# Editing a minibinder against holo-[acyl-carrier-protein] synthase

Our target was holo-[acyl-carrier-protein] synthase from Pelagibacter ubique.

Target sequence: MKILGIGVDIVENIRIHKSLKNVNFIKRVFSSSEILLAKKITNKKSFYSKRFAAKEAFSKAIGTGFRENLNFKDITVINDKLGKPSFVVTDKIKKIVKKRFKISSFNFFLSISDEKKYSVAYVILQKK

Starting binder: MSEPEKFLAQVIAYYKKIEGEPPSDELLEKLEKGKKAAKNSQELAQNLANVLAADVMAQDIKLDPEGFEAVKEQLRKGGEQ

Backbone model:
């Protein structure tokens, strides 16, 4: 079991909440599936803040930031039946990981913690 | 070392690189507990990620808000330039 990268991000929720007033910000940062899912969510502000932190931590775990063809919209966070968050591993993400690390078999692990003022995301990228 | 011990050692190495110092004794105890509770490699990675996220949140709650922003900015600069 080898760790390829770890990323952490801390987001002040009010900054994201203010940005959510701009529909263009929402469309630039969140995937279509995340925006659709948000329609079913009561606390949309918390929903988006947690995902923003997760995407920042993801880019840090890969080590590219939002360069090398990786955009916020390319990263999609989903929840299982129990509410556990995880990333959708698309073909684009597989190509980026393969190009950077020369591997095709990997896992992302995501943990999100939040409270009134802050959201935190921790991401571990592991080689299988 | 066992595979779980090797994995935790890697997590600690990354932690030191990210935070600039080793985990506290309290954090190490929580990481060790998460390691021992894991039944497989996927649970191990997830348990340790959960411990780390909770630790960041607990430390930030105790910190002055202005000091928190300074730490956050350092993490961004260290990961992006």
């Amino acid at each position: 079991m080898k760790i390829l990268g770890i990323g952490v991000d801390i987001v002040e929720n009010i900054r994201i909440h203010k940005s959510l007033k701009n529909v263009n910000f929402i469309k630039r940062v969140f995937s279509s599936s995340e925006i659709l899912l948000a329609k079913k969510i009561t606390n949309k502000k918390s929903f988006y803040s947690k995902r923003f932190a997760a995407k920042e931590a993801f880019s840090k775990a890969i080590g590219t930031g939002f360069r090398e063809n990786l955009n916020f919209k390319d990263i999609t966070v989903i929840n299982d039946k129990l509410g556990k968050p995880s990333f959708v591993v698309t073909d684009k993400i597989k190509k980026i990981v393969k190009k950077r690390f020369k591997i095709s078999s990997f896992n992302f692990f995501l943990s999100i913690s939040d409270e009134k003022k802050y959201s935190v995301a921790y991401v571990i990228l592991q080689k299988k | 070392m066992s595979e779980p011990e090797k994995f935790l050692a890697q997590v600690i190495a990354y932690y030191k690189k990210i935070e600039g110092e080793p985990p506290s004794d309290e954090l190490l105890e929580k990481l060790e507990k998460g390691k021992k509770a894991a039944k497989n490699s996927q649970e191990l990675a997830q348990n340790l990620a959960n411990v780390l996220a909770a630790d960041v949140m607990a430390q930030d709650i105790k910190l002055d808000p202005e000091g928190f922003e300074a730490v956050k900015e350092q993490l961004r600069k260290g990961g992006e330039q």

Every structure and binding outcome that follows was predicted by computation, and none was measured.

## Design 1

Let's begin with three binder edits: tyrosine 14 to glutamate, tyrosine 15 to phenylalanine and leucine 52 to isoleucine. They brought a large predicted loss against the starting binder, which remained the reference, our best design so far. Tyr14 had lain against target Ile3, Gly5 and Ile6 and hydrogen-bonded to the Leu4 backbone. Leu52 had rested on target Tyr122, which Tyr15 only grazed. The edited binder could not be placed reliably.

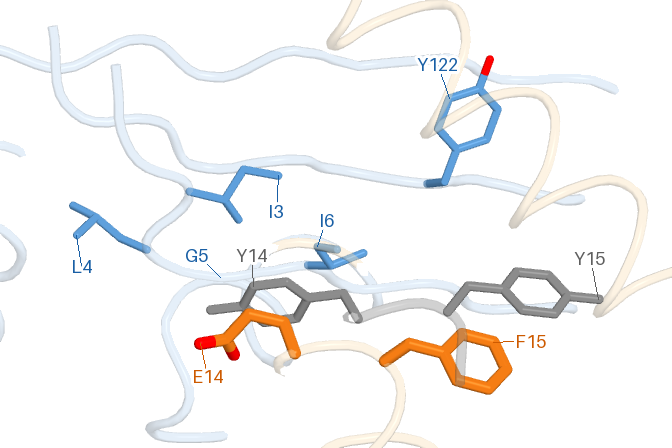
Tyrosine 14 to glutamate and tyrosine 15 to phenylalanine, old side chains gray and new orange, with target Ile3 through Ile6 and Tyr122 in blue. The close-ups each come from a single predicted structure, whose polar contacts are dashed; some don't hold up in repeat predictions, and the text doesn't count them.

## Design 2

Next came glutamine 46 to phenylalanine, methionine 57 to lysine and aspartate 60 to phenylalanine. The predicted loss was large, and the pose uncertain. In the reference, Gln46 bonded to the target's Leu110 backbone, Asp60 met target Ile10, and Met57 nestled among target Ser113 to Glu115 and Tyr118 to Val120. A lysine may have been hard to bury there.

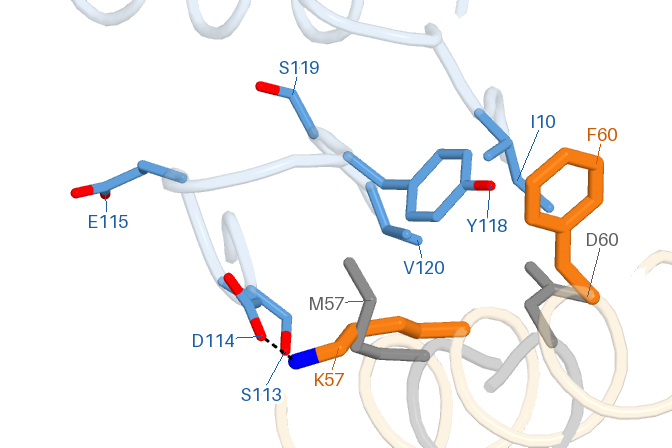
Methionine 57 to lysine and aspartate 60 to phenylalanine, with target Ile10, Ser113, Tyr118 and Val120.

## Design 3

Alanine 53 to tyrosine, with glutamate 80 to tryptophan, gave a large predicted loss and no dependable pose. Ala53 had sat against target Ser111, while Glu80 had no lasting partner, so crowding at 53 seemed the likelier cause.

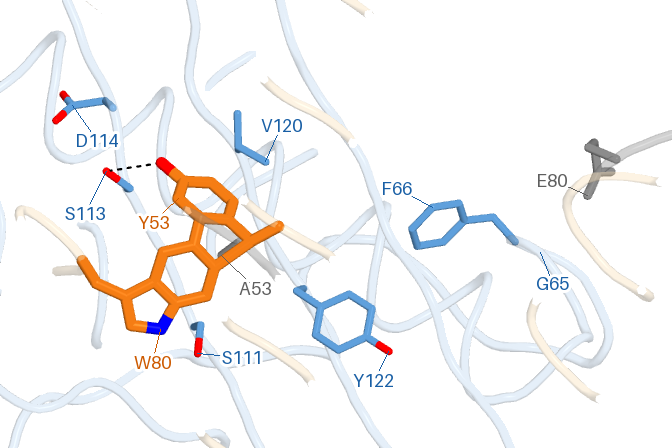
Alanine 53 to tyrosine and glutamate 80 to tryptophan, with target Phe66, Ser111, Ser113 and Tyr122.

## Design 4

What about isoleucine 18 to phenylalanine and glutamate 80 to asparagine? A large loss was predicted. Phe18 kept target Ile6 and added Val8, and Asn80 brushed target Lys60 and Gly63. But the binder shifted, and its Tyr14 lost the bond to target Leu4, perhaps outweighing the additions.

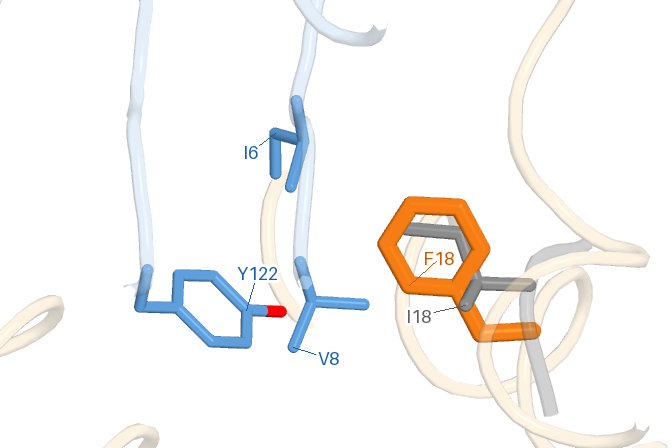
Isoleucine 18 to phenylalanine, with target Ile6, Val8 and Tyr122.

## Design 5

Serine 41 to leucine and leucine 52 to methionine produced a large predicted loss. Both positions kept their respective target partners, Met1 and Tyr122. The binder moved, however, separating its Phe7, Ile18 and Ala49 from target Gln126, Ile6 and Ile124.

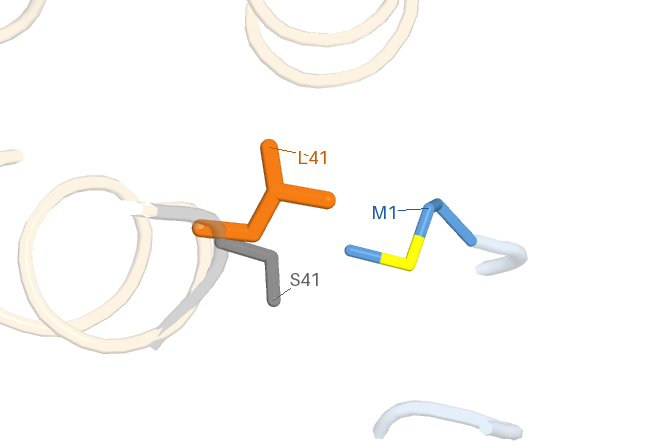
Serine 41 to leucine, beside target Met1.

## Design 6

With leucine 52 to isoleucine and phenylalanine 68 to tyrosine, we saw a large predicted loss. The original residues had touched target Tyr122 and Ile10, respectively; their replacements could not be located confidently. Every replacement of Leu52 so far had accompanied a loss, suggesting its shape mattered, though it never changed alone.

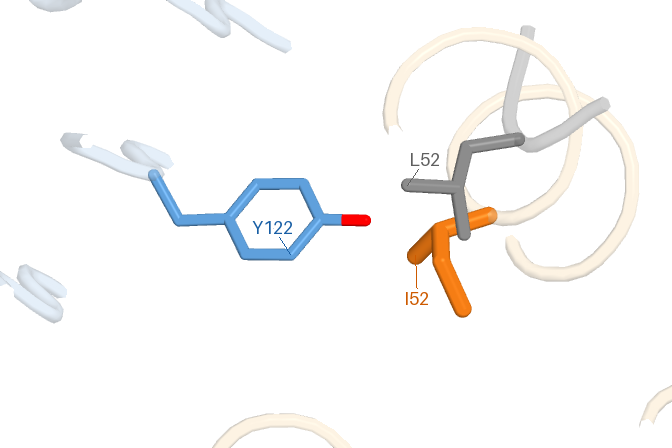
Leucine 52 to isoleucine near target Tyr122, with the old binder overlaid on the new pose.

## Design 7

Methionine 57 to lysine, paired with lysine 72 to glutamate, led to a predicted loss. Position 57 gave up its whole target patch around Ser113 and Val120, position 72 let go of target Ile10, and the pose shifted. That patch may have preferred an uncharged, flexible side chain.

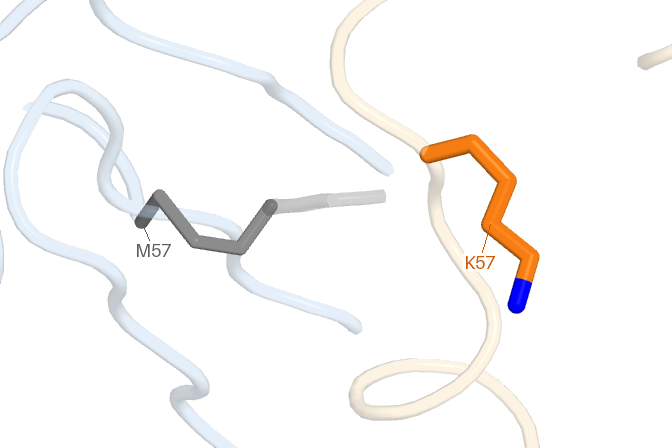
Methionine 57 to lysine, with the old binder superimposed on the new pose.

## Design 8

Here we had alanine 49 to glutamate, alanine 53 to threonine and phenylalanine 68 to tryptophan. The result was a large predicted loss, without a trustworthy pose. The old side chains had met target Ile124, Ser111 and Ile10, respectively, and the larger ones may have lacked room.

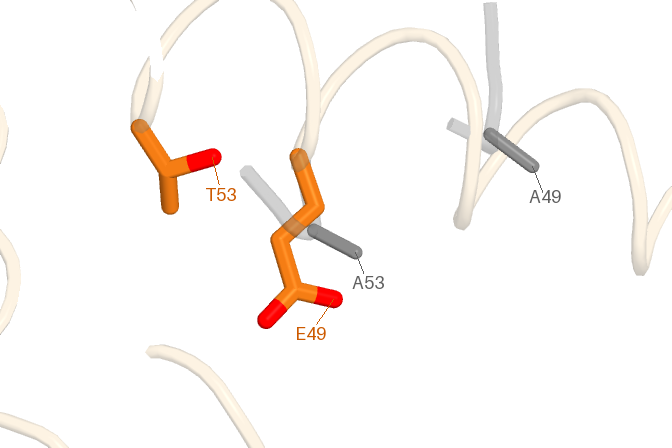
Alanine 53 to threonine and alanine 49 to glutamate, with the old binder overlaid on the new pose.

## Design 9

Glutamine 42 to alanine and glycine 79 to glutamine yielded a slight predicted gain, making this the reference. Ala42 still touched target Phe109. Where glycine had no stable contact, Gln79 hydrogen-bonded to the target's Val8 backbone and leaned on Lys60. The pose also shifted, and binder Lys72 formed a salt bridge with target Asp9, so the credit was hard to assign.

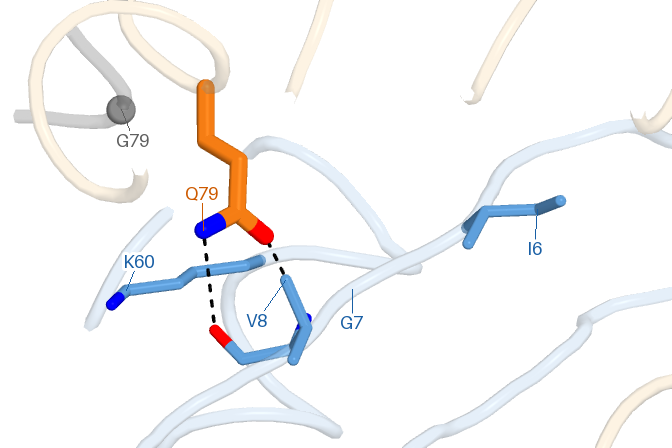
Glycine 79 to glutamine, with target Ile6, Gly7, Val8 and Lys60.

## Design 10

A single edit, asparagine 50 to threonine, left predicted binding essentially level and was not kept. Both side chains hydrogen-bonded to target Ser111, so a hydroxyl apparently served as well as an amide.

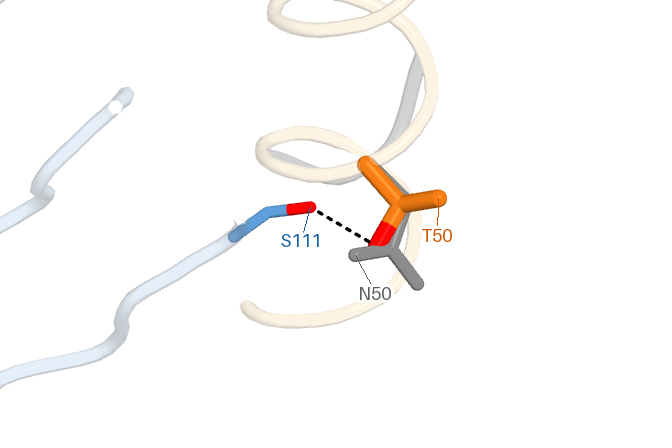
Asparagine 50 to threonine, beside target Ser111.

## Design 11

Now consider tyrosine 14 to leucine, valine 56 to methionine and isoleucine 61 to glycine. A large predicted loss followed, with the binder's placement unresolved. Tyr14 had covered the target's Ile3 to Ile6 stretch, Val56 had met target Val120 and Tyr122, and Ile61 target Ile10 and Tyr118. Leucine lacks tyrosine's hydroxyl, and glycine may have loosened the helix.

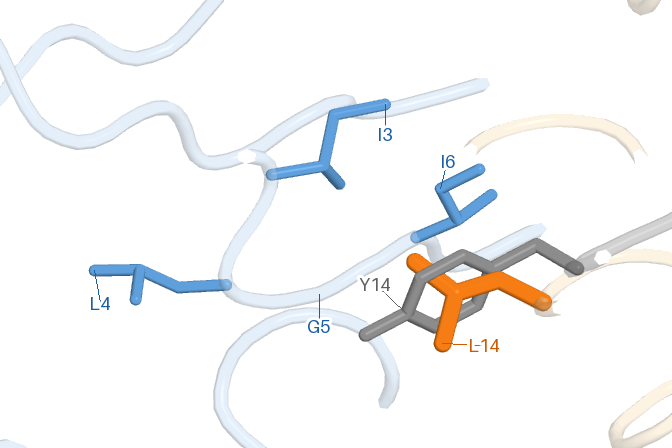
Tyrosine 14 to leucine, with target Ile3 through Ile6.

## Design 12

Glutamate 19 to histidine, aspartate 64 to glycine and phenylalanine 68 to alanine delivered a predicted gain, and all entered the reference. Unlike glutamate, His19 pressed against target Tyr122 and hydrogen-bonded to it. Gly64 dropped a faint contact with target Tyr118, while Ala68 kept that partner but released Ile10, Val11 and Glu12. Binder Val56 and Leu75 now reached target Ile10, possibly because the bulky ring was gone, although the salt bridge to target Asp9 disappeared.

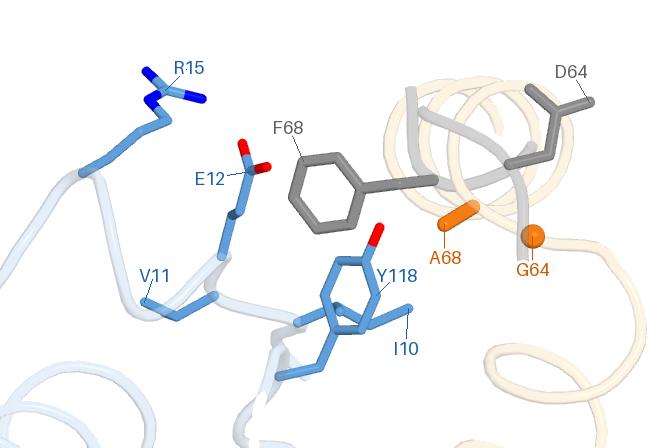
Phenylalanine 68 to alanine and aspartate 64 to glycine, with target Ile10, Val11, Glu12 and Tyr118.

## Design 13

For alanine 53 to threonine and glutamine 79 to tyrosine, the prediction was a loss. Yet Thr53 added hydrogen bonds to target Ser111, and Tyr79 bonded to the target backbone at Ile6 as well as Val8. Binder Met57 did lose target Tyr118, but the contacts offered no clear explanation.

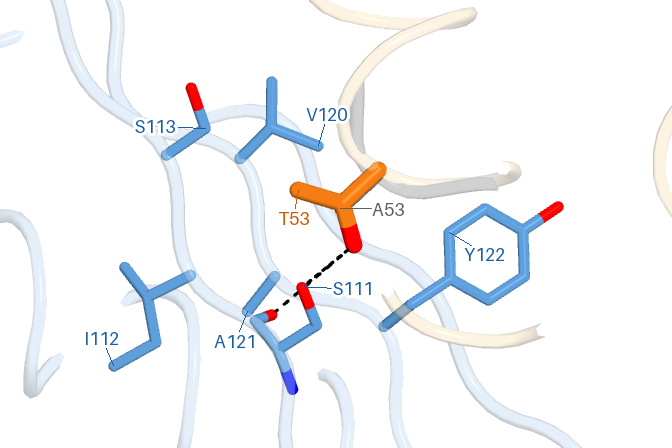
Alanine 53 to threonine, with target Ser111, Ile112, Ser113 and Val120.

## Design 14

Alanine 68 to phenylalanine and leucine 75 to tryptophan resulted in a predicted loss. Phe68 regained target Ile10, and Trp75 added target Asp9 to Val8 and Ile10. Meanwhile, binder Val56 came off Ile10, as though the rings had crowded it out.

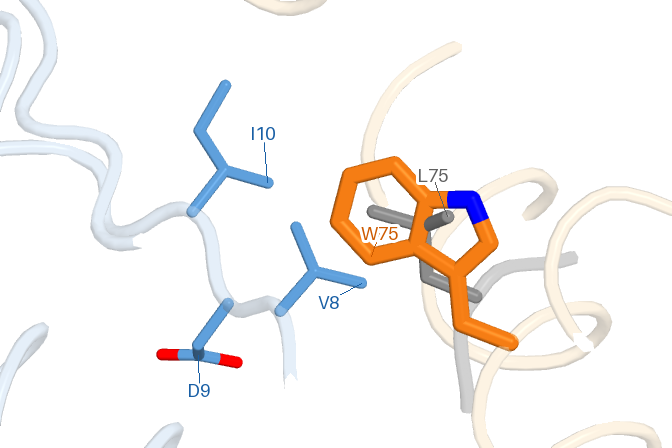
Leucine 75 to tryptophan, with target Val8, Asp9 and Ile10.

## Design 15

Then came histidine 19 to phenylalanine and alanine 49 to methionine, with a large predicted loss. Phe19 could not hydrogen-bond to target Tyr122 and merely skimmed it. Met49 spread beyond target Ile124 to neighbors including Phe109 and Tyr122, while binder Ala42 and Ala53 lost target Phe109 and Ser111. The longer side chain may have propped the helix away.

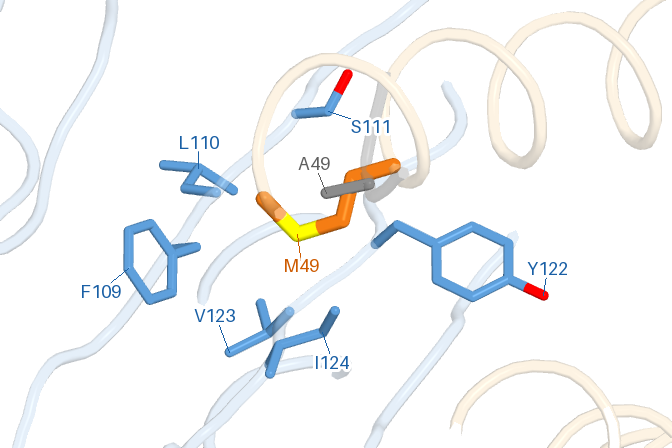
Alanine 49 to methionine, with target Phe109, Leu110, Tyr122 and Ile124.

## Design 16

Aspartate 60 to valine, on its own, gave a predicted gain and was carried into the reference. Aspartate had touched target Tyr118; valine touched both Tyr118 and Ile10. A compact hydrophobic group probably suited those largely nonpolar neighbors better than a charge did.

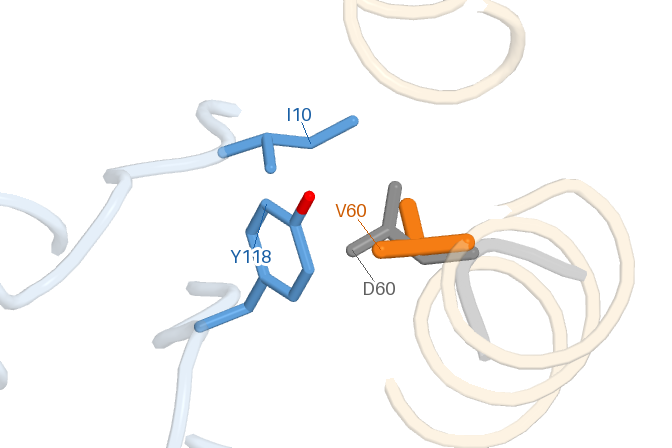
Aspartate 60 to valine, with target Ile10 and Tyr118.

## Design 17

Histidine 19 to glutamine and glutamine 81 to arginine made little predicted difference, so the reference stood. Position 19 lost its bond to target Tyr122, and position 81 traded contact with target Gly63 for a spot near the like-charged Arg100. The contacts did not explain this tolerance, which cautioned against calling His19 essential.

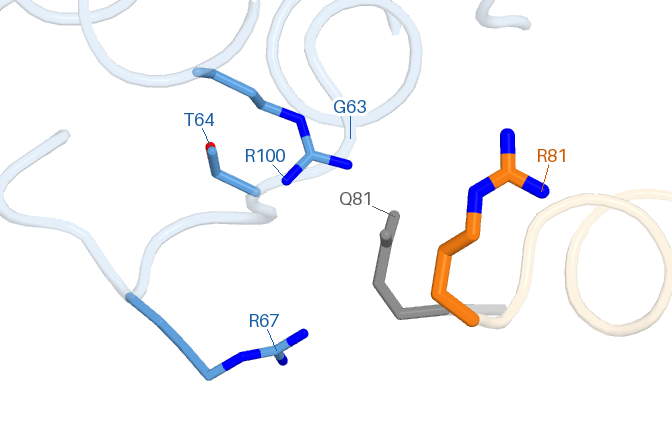
Glutamine 81 to arginine, with target Gly63, Thr64, Arg67 and Arg100.

## What the predictions favored

Design 16 ranked best overall, a large predicted gain over the start. It carried His19, Ala42, Val60, Gly64, Ala68 and Gln79.

Final binder: MSEPEKFLAQVIAYYKKIHGEPPSDELLEKLEKGKKAAKNSAELAQNLANVLAADVMAQVIKLGPEGAEAVKEQLRKGQEQ

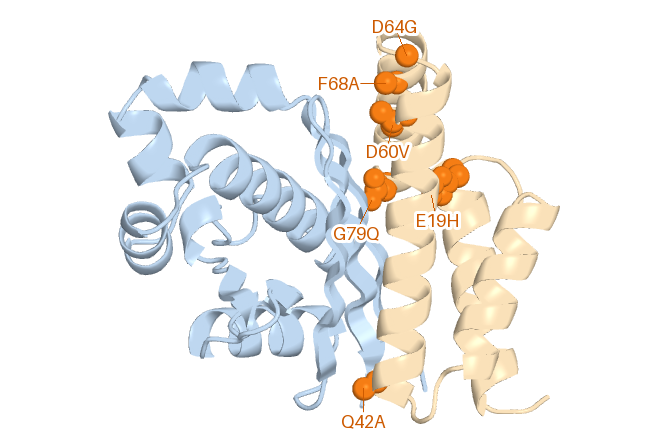
The final complex, with the target pale blue, the binder pale orange and side chains that differ from the start as orange spheres.

So what did this target want? The predictions favored hydrophobic cover for its strands, pinned by hydrogen bonds. Binder Gln10, Tyr14, Gln46 and Gln79 bonded to the target's backbone, and either asparagine or threonine at 50 served target Ser111. Binder Phe7, Ile18, Leu52, Val56, Met57 and Leu75 supplied the packing. The clearest preference was for valine over aspartate at 60, the only gain isolated to one edit.

The other lessons came from combined edits and were less certain. The predictions favored alanine at binder positions 49, 53 and 68, and disfavored charge at 57, replacing Tyr14 or Leu52, and large rings around target Ile10. Extra contacts from a bigger side chain often came with lost contacts elsewhere and a predicted loss overall.